Student: How can an antibody grip a surface where greasy side chains lie among acidic and basic ones? The target is a UPF0033 domain-containing protein from Chryseobacterium: METDFSILDVSGETCPIPVLRLKKILKTMPTGDRIKLIATDPNTKTDVQRFCQNGKSNLLEYSEHEGIYSFLILKV

The starting Fv is: VH: QVQLVQSGAEVKKPGSSVKVSCKASGGSLRRYIIHWVRQAPGQGLEWMGIIIPIFEIRYYNQRFKGRVTITADESTSTAYMELSSLRSEDTAVYYCARDLIRRRREPLSEVWGQGTLVTVSS VL: DIVMTQTPLSLSVTPGQPASISCRSSQSLVSSNGKNYLHWYLQKPGQSPQLLIYEASNRASGVPDRFSGSGSGTDFTLKISRVEAEDVGVYYCMQGLITPITFGQGTKLEIK

The predicted pose of the binder on its target:
């Protein structure tokens, strides 16, 4: 089991809610923990990238398939 | 109308493994989150883990760390849960459930399998 | 892990009377948009669990309007305005906010 990360499902939510939910959960996570965000709003990619550029988390992986988006995020 | 049909009841010896199947009849596993939940006799519901087949994402409850493996075969629309190193405490009904990955604020769409009794006894 | 605590664990109700079940979470289940990631299930005798209320207050498809959910944050309530014989079973609350997903202990509803 190589994927010790929590899953935060924000499917069905529109901007800015996915990032706001991510931000709230990240506050409760230890440094070094990872979280997988599952989203369906295409604007989430830009919001997550901007959020991570501010230095409290790193976007490690991004993928998309059939209008569903997955982000692996590291708490720093 | 989609149904989740699970494999039949099993009797297992301690130390062995069990693999329960969960087939979506008339449907797909794509765009869904598949949960596995168990219920020991007379007890409450215990969440075991999930798979998100479209991304091959898996998460297992730490209670089962090292003993549970959840997989899916999209070509047959079947999910599987394998529990190893069985103990008598693993005697339970095992359920699969399917949740839609919602793109909008539509109602939750959740379908449960009929359950599979696994009995672990000497 | 978010701990979900239900009270009472058992409830005996005269047909036609109301029933109320409480669920408390160890962490807030409300998000910035006011949505609560708390769901209620009914498991009738011999059946799989079925979704009853999602996101604290929304009835699932086909669920009678005598069932209602309320609450926010850490305190939630399921109410049945007039209990019927078909409502017998075990009621569970569940948090869907973050993995690992967790259930309350269950509340067994019986008709007396």
């Amino acid at each position: 089991m190589e994927t010790d990360f929590s899953i935060l499902d924000v499917s069905g939510e529109t901007c800015p809610i996915p990032v706001l939910r991510l931000k709230k959960i990240l506050k409760t996570m230890p440094t070094g923990d990872r979280i997988k965000l599952i989203a369906t709003d295409p604007n989430t990619k830009t919001d997550v990238q901007r959020f991570c550029q501010n230095g409290k988390s790193n976007l490690l992986e991004y993928s998309e398939h059939e209008g569903i988006y997955s982000f692996l995020i590291l708490k720093v | 109308q989609v149904q989740l049909v699970q494999s039949g009841a099993e009797v297992k010896k301690p130390g062995s493994s069990v693999k329960v199947s969960c087939k979506a009849s008339g449907g797909s596993l794509r765009r869904y989150i598949i949960h596995w939940v168990r219920q020991a006799p007379g007890q409450g519901l215990e969440w075991m883990g999930i798979i998100i087949p479209i991304f091959e994402i898996r998460y297992y409850n730490q209670r089962f760390k090292g003993r549970v493996t959840i997989t899916a075969d999209e070509s047959t629309s079947t999910a599987y849960m394998e529990l190893s190193s069985l103990r008598s405490e693993d005697t339970a009904v095992y359920y699969c459930a399917r949740d839609l990955i919602r793109r909008r604020r539509e109602p939750l769409s959740e379908v449960w399998g009929q359950g599979t009794l696994v009995t672990v006894s000497s | 892990d978010i701990v979900m605590t239900q009270t009472p664990l058992s409830l005996s109700v005269t047909p036609g009377q109301p029933a109320s079940i409480s669920c408390r979470s160890s962490q807030s289940l409300v998000s910035s948009n006011g949505k609560n990631y708390l769901h209620w299930y009914l498991q009738k005798p011999g059946q799989s669990p079925q979704l009853l209320i999602y996101e604290a207050s929304n009835r699932a498809s086909g669920v009678p309007d005598r069932f209602s959910g309320s609450g926010s944050g850490t305190d939630f309530t399921l109410k049945i305005s007039r209990v019927e014989a078909e409502d017998v079973g075990v009621y569970y609350c569940m948090q869907g906010l973050i993995t690992p997903i967790t259930f309350g202990q269950g509340t067994k509803l019986e008709i007396k």

Tutor: It has to cover the nonpolar patches while leaving charged groups either partnered or wet. All structures and binding changes here come from computation, not experiment. HC and LC mark the binder's heavy and light chains, each numbered sequentially; residues without a chain label belong to the target.

Student: What happens in the first round, with HC R103S + LC T99R?

Tutor: HC Arg103 touches Thr40 and hydrogen-bonds to Glu66's backbone, while LC Thr99 pairs backbones with Ile7. The variant is a far poorer predicted binder. No reliable pose emerges, and neither edit can be blamed alone.

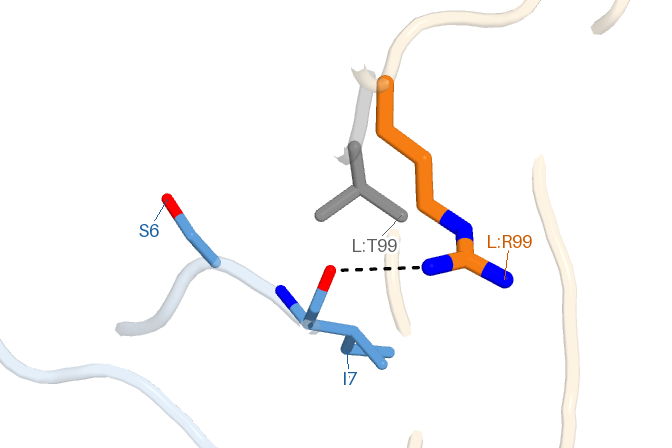
LC T99R beside Ser6 and Ile7, with the old side chain gray, the new one orange and target residues blue. Here and below, any dashes link polar atoms that lie close in one sampled model; only those that persist from model to model count as bonds in the text.

Student: And HC I33Y?

Tutor: HC Ile33 only grazes Asp9. With tyrosine, the design is expected to be a stronger binder and becomes the current lead. HC Tyr33 hydrogen-bonds to Asp9 and rests against it and Ile38. A ring tipped with a hydroxyl probably suits this half-polar, half-greasy spot.

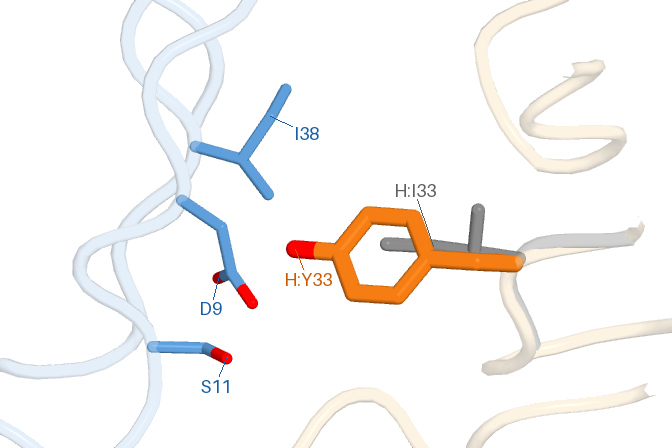
HC I33Y with Asp9, Ser11 and Ile38.

Student: What about HC R103F?

Tutor: HC Arg103 hydrogen-bonds to Thr40 through its own backbone, and also to Glu66's backbone. Phenylalanine gives a poorer predicted binder. It merely brushes Ser11, and HC Tyr33 and HC Ile52 leave Ile38. The ring apparently cannot replace arginine's polar anchoring.

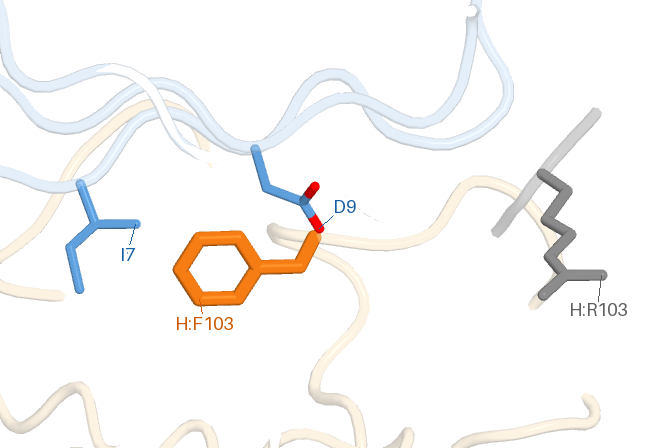
HC R103F near Ile7 and Asp9, with the old binder overlaid on the new pose.

Student: How does HC R58H fare?

Tutor: HC Arg58 forms a salt bridge with Glu2. Predicted binding is essentially unchanged, so the current lead stays. Histidine only skims Phe5, which suggests the lost bridge is worth little.

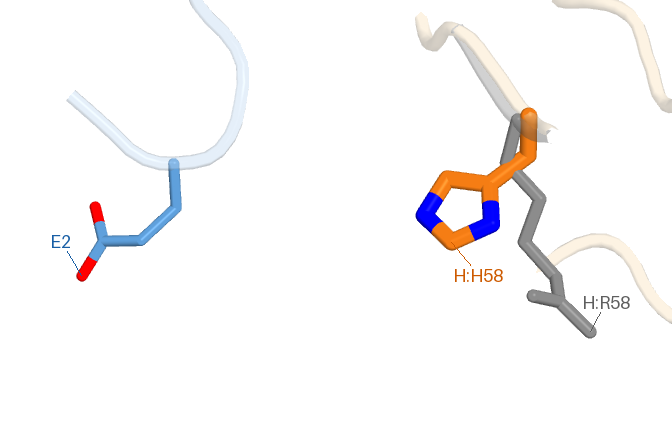
HC R58H with Glu2.

Student: Suppose the round is HC Y33R + LC N33I?

Tutor: HC Tyr33 meets Asp9 and Ile38; LC Asn33 hydrogen-bonds to Glu13 and touches Ile17. This design is expected to be a weaker binder. Arginine makes a salt bridge with Asp9 and a hydrogen bond to Ser11 but misses Ile38, while isoleucine keeps only Ile17. Either loss might outweigh the new bonds.

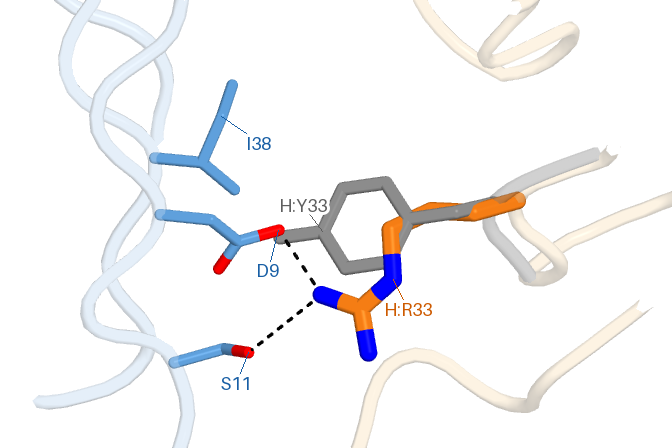
HC Y33R with Asp9, Ser11 and Ile38.

Student: What does HC R103L do?

Tutor: It removes the arginine spanning Thr40 and Glu66, and the result is a poorer predicted binder. Leucine lies against Asp9 instead, bonding through its backbone, while HC Tyr33 loses its Asp9 hydrogen bond and Ile38 contact. Again, a nonpolar residue here seems to unsettle its neighbours.

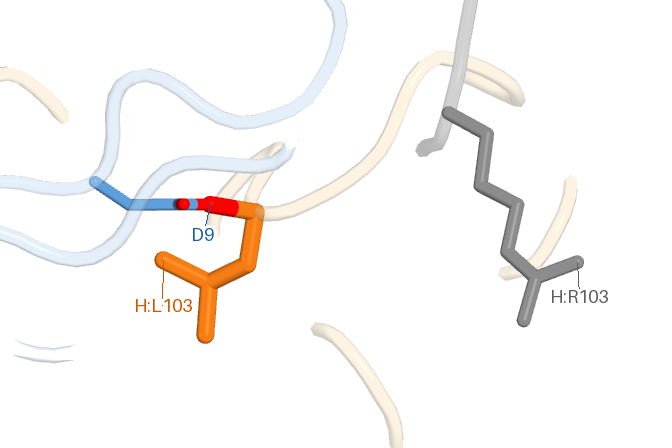
HC R103L near Asp9, with the old binder overlaid on the new pose.

Student: And HC Y59R + HC R103K?

Tutor: HC Tyr59 lies along Phe5, Ser6 and Ile7; HC Arg103 holds Thr40 and Glu66. The pair yields a better predicted binder, now the current lead. HC Arg59 still touches Phe5 and Ile7, adding a salt bridge with Asp4 and a hydrogen bond to Phe5's backbone. HC Lys103 keeps the Glu66 bond and contacts Thr40 and Gly67. Matching the target's acidic N-terminus plausibly helps, though neither edit is tested alone.

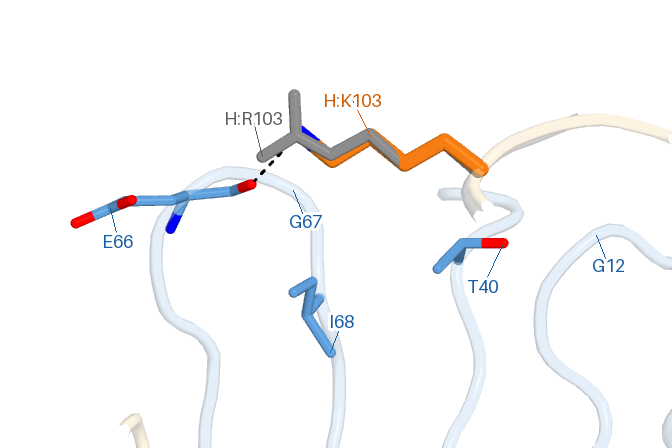
HC R103K among Gly12, Thr40, Glu66, Gly67 and Ile68.

Student: What comes of HC F55H + HC R59Y?

Tutor: HC Phe55 covers Ile38 and much of the hairpin from Ser63 to Ser70; HC Arg59 pairs with Asp4. A much weaker binder is expected. Histidine hydrogen-bonds to Ser63 and Ile68's backbone but leaves Ile38, and tyrosine gives up the salt bridge. Reduced nonpolar burial and lost charge pairing could both contribute.

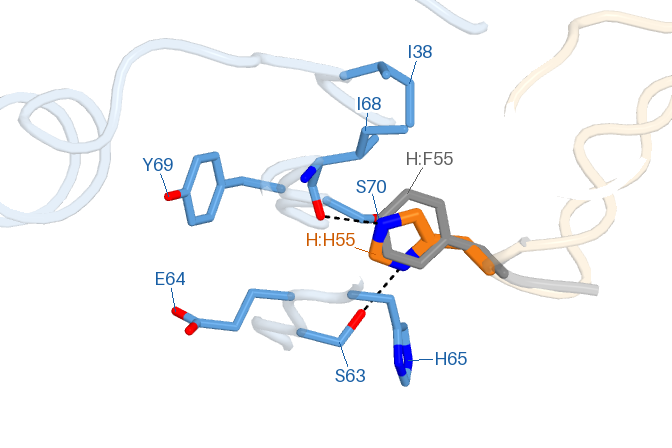
HC F55H with Ile38, Ser63, His65, Ile68 and neighbouring target residues.

Student: How about LC I98Q?

Tutor: LC Ile98 sits against Ser6 and Ile25. Glutamine makes this a far poorer predicted binder. It hardly reaches Ile7 or Ile25, and LC Leu97 also loses Ile25. An amide is probably too polar for this patch.

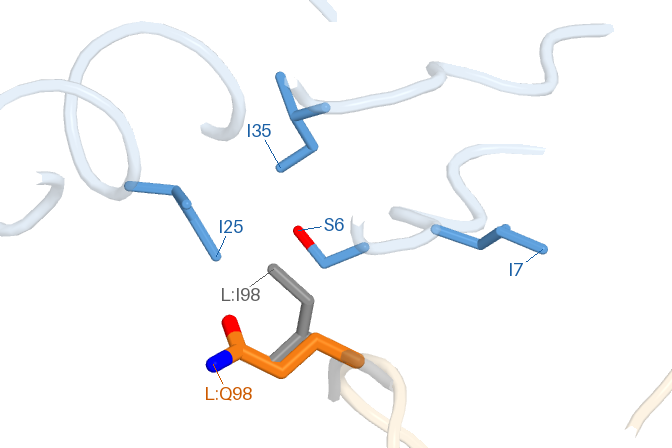
LC I98Q with Ser6, Ile7, Ile25 and Ile35.

Student: And LC I98W?

Tutor: The same Ser6 and Ile25 contacts are at stake. This too is expected to be a much weaker binder. Tryptophan keeps both and adds Met29 and Ile35, but LC Thr99 loses its packing against Ile7. Taken with glutamine, that suggests the position needs something both nonpolar and compact.

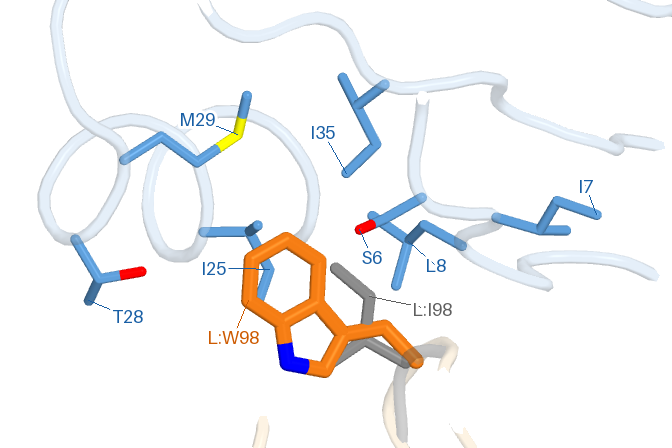
LC I98W with Ser6, Ile7, Ile25, Met29, Ile35 and nearby target residues.

Student: What follows from HC Y33K?

Tutor: HC Tyr33 bonds to Asp9 and leans on Ile38. The lysine variant is a far poorer predicted binder. It has no dependable pose to interpret, but a positive charge alone seems no substitute for tyrosine's ring and hydroxyl.

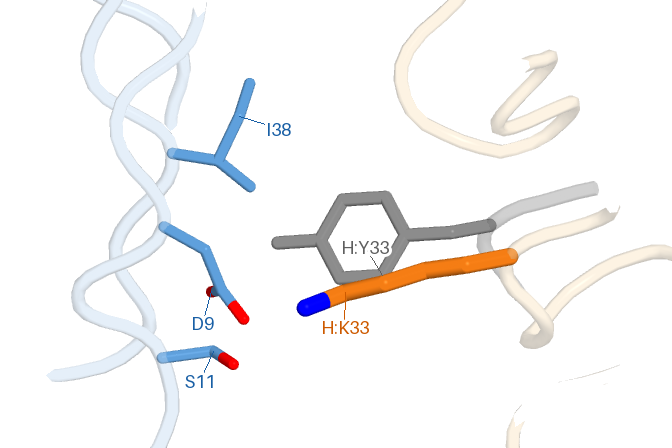
HC Y33K with Asp9, Ser11 and Ile38, the variant overlaid on the earlier design's pose.

Student: What about HC F55W + HC I101M?

Tutor: HC Phe55 spreads across Ile38 and the hairpin, where HC Ile101 also meets Ile68. The expectation is a much weaker binder. Its placement is uncertain, so crowding around Ile68 is only a guess, and either edit could be responsible.

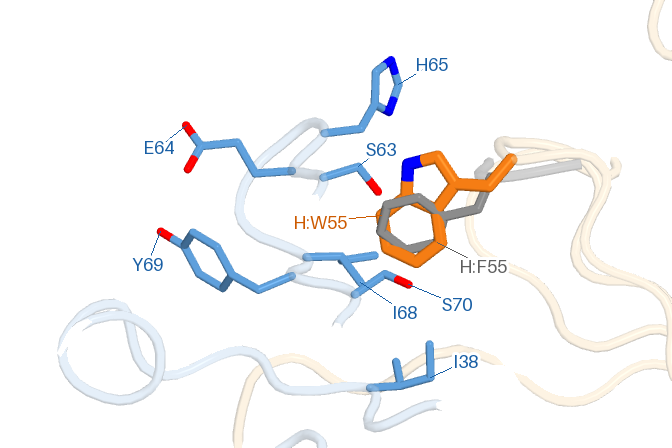
HC F55W with Ile38, Ser63, His65, Ile68 and neighbouring target residues.

Student: And a round with HC R59H + LC S28F?

Tutor: HC Arg59 engages Asp4, Phe5 and Ile7, while LC Ser28 scarcely meets Lys24. The variant is a comparable predicted binder and is not carried forward. Histidine hydrogen-bonds to Asp4 and lines the stretch through Ile7; phenylalanine finds no lasting contact. Perhaps a hydrogen bond to Asp4 can stand in for the salt bridge.

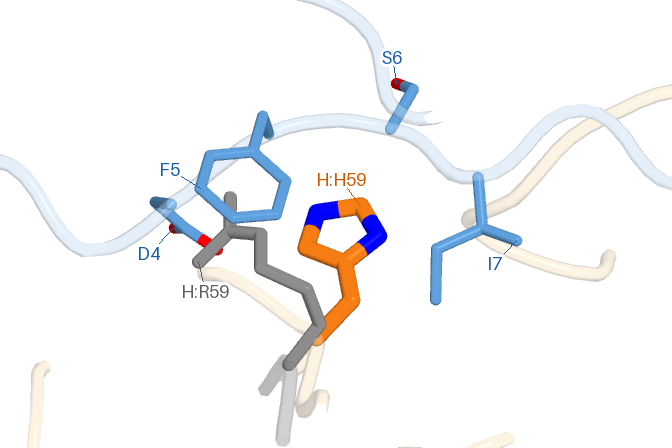
HC R59H along Asp4, Phe5, Ser6 and Ile7.

Student: How does HC R102L turn out?

Tutor: HC Arg102 uses its backbone to hydrogen-bond with Ser11, Gly12 and Thr40. Leucine produces a far poorer predicted binder. It makes no stable contact, and packing at Ile38 and Ile68 is partly lost, despite new salt bridges elsewhere. Arginine's side chain may help position the loop for those backbone bonds.

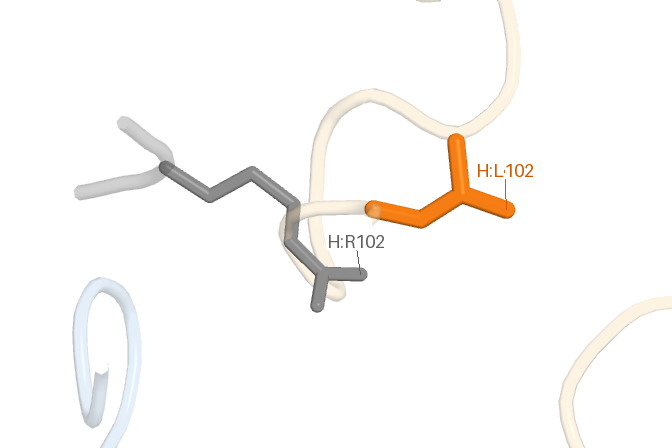
HC R102L, with the old binder overlaid on the new pose.

Student: What happens with HC R59I + LC T99Y?

Tutor: HC Arg59 holds Asp4, Phe5 and Ile7; LC Thr99 hydrogen-bonds to Ser6 and Ile7. This combination is expected to be a much weaker binder. The pose moves, with isoleucine touching only Ile7 and tyrosine contacting Ile7 and bonding to Asp9. Losing the backbone pairing, the salt bridge or both probably loosens the hold on this strand.

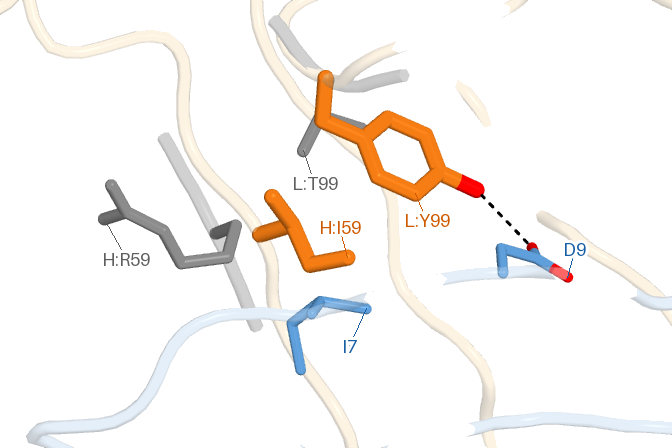
HC R59I + LC T99Y near Ile7 and Asp9, with the old binder overlaid on the new pose.

Student: And HC R58A?

Tutor: In the current lead, HC Arg58 only grazes Glu2 and Phe5. Alanine gives a better predicted binder and is kept. It makes no persistent contact itself, but HC Arg59 gains a salt bridge with Glu2 while losing its bond to Phe5's backbone. Removing one arginine may free Glu2 for the other.

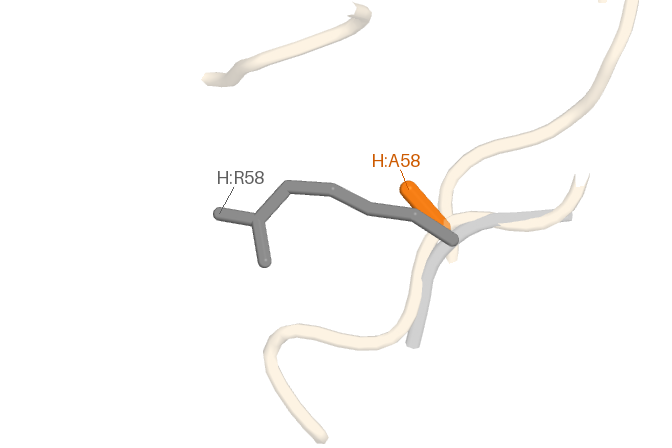
HC R58A in close-up.

Student: Which design is best overall?

Tutor: The one carrying HC I33Y + HC R58A + HC Y59R + HC R103K. It has a confidently modelled interface and is expected to be a much stronger binder than the start: VH: QVQLVQSGAEVKKPGSSVKVSCKASGGSLRRYYIHWVRQAPGQGLEWMGIIIPIFEIARYNQRFKGRVTITADESTSTAYMELSSLRSEDTAVYYCARDLIRKRREPLSEVWGQGTLVTVSS VL: DIVMTQTPLSLSVTPGQPASISCRSSQSLVSSNGKNYLHWYLQKPGQSPQLLIYEASNRASGVPDRFSGSGSGTDFTLKISRVEAEDVGVYYCMQGLITPITFGQGTKLEIK

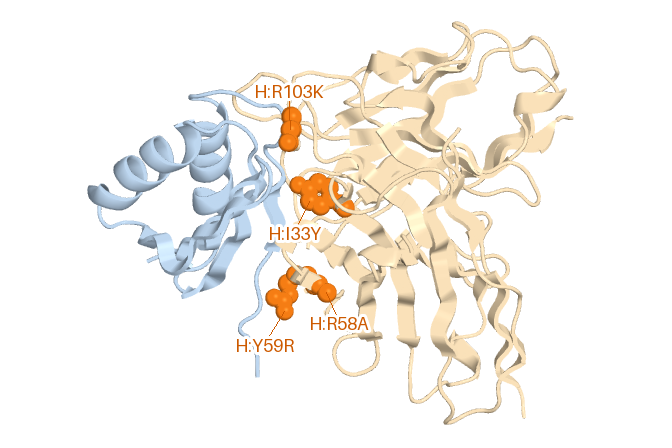
The whole final complex, with the target pale blue, the binder pale orange and side chains that differ from the start as orange spheres.

Student: So what does this target want from a binder?

Tutor: The predictions favor tyrosine at HC 33, serving both Asp9 and Ile38. They favor a polar partner for Asp4 at HC 59, where arginine also reaches Glu2 once HC 58 is alanine. At HC 103, they prefer a long, positive side chain that can bond to Glu66's backbone.

They also favor keeping HC Phe55 on the hairpin, compact LC Ile98 against Ile25, and the backbone bonds of HC Arg102 and LC Thr99, although the evidence for HC Phe55 and LC Thr99 comes only from paired edits. They argue against greasy replacements at HC 102 or HC 103, a polar or bulky residue at LC 98, and trading HC Tyr33 for a positive charge simply because an acid lies nearby.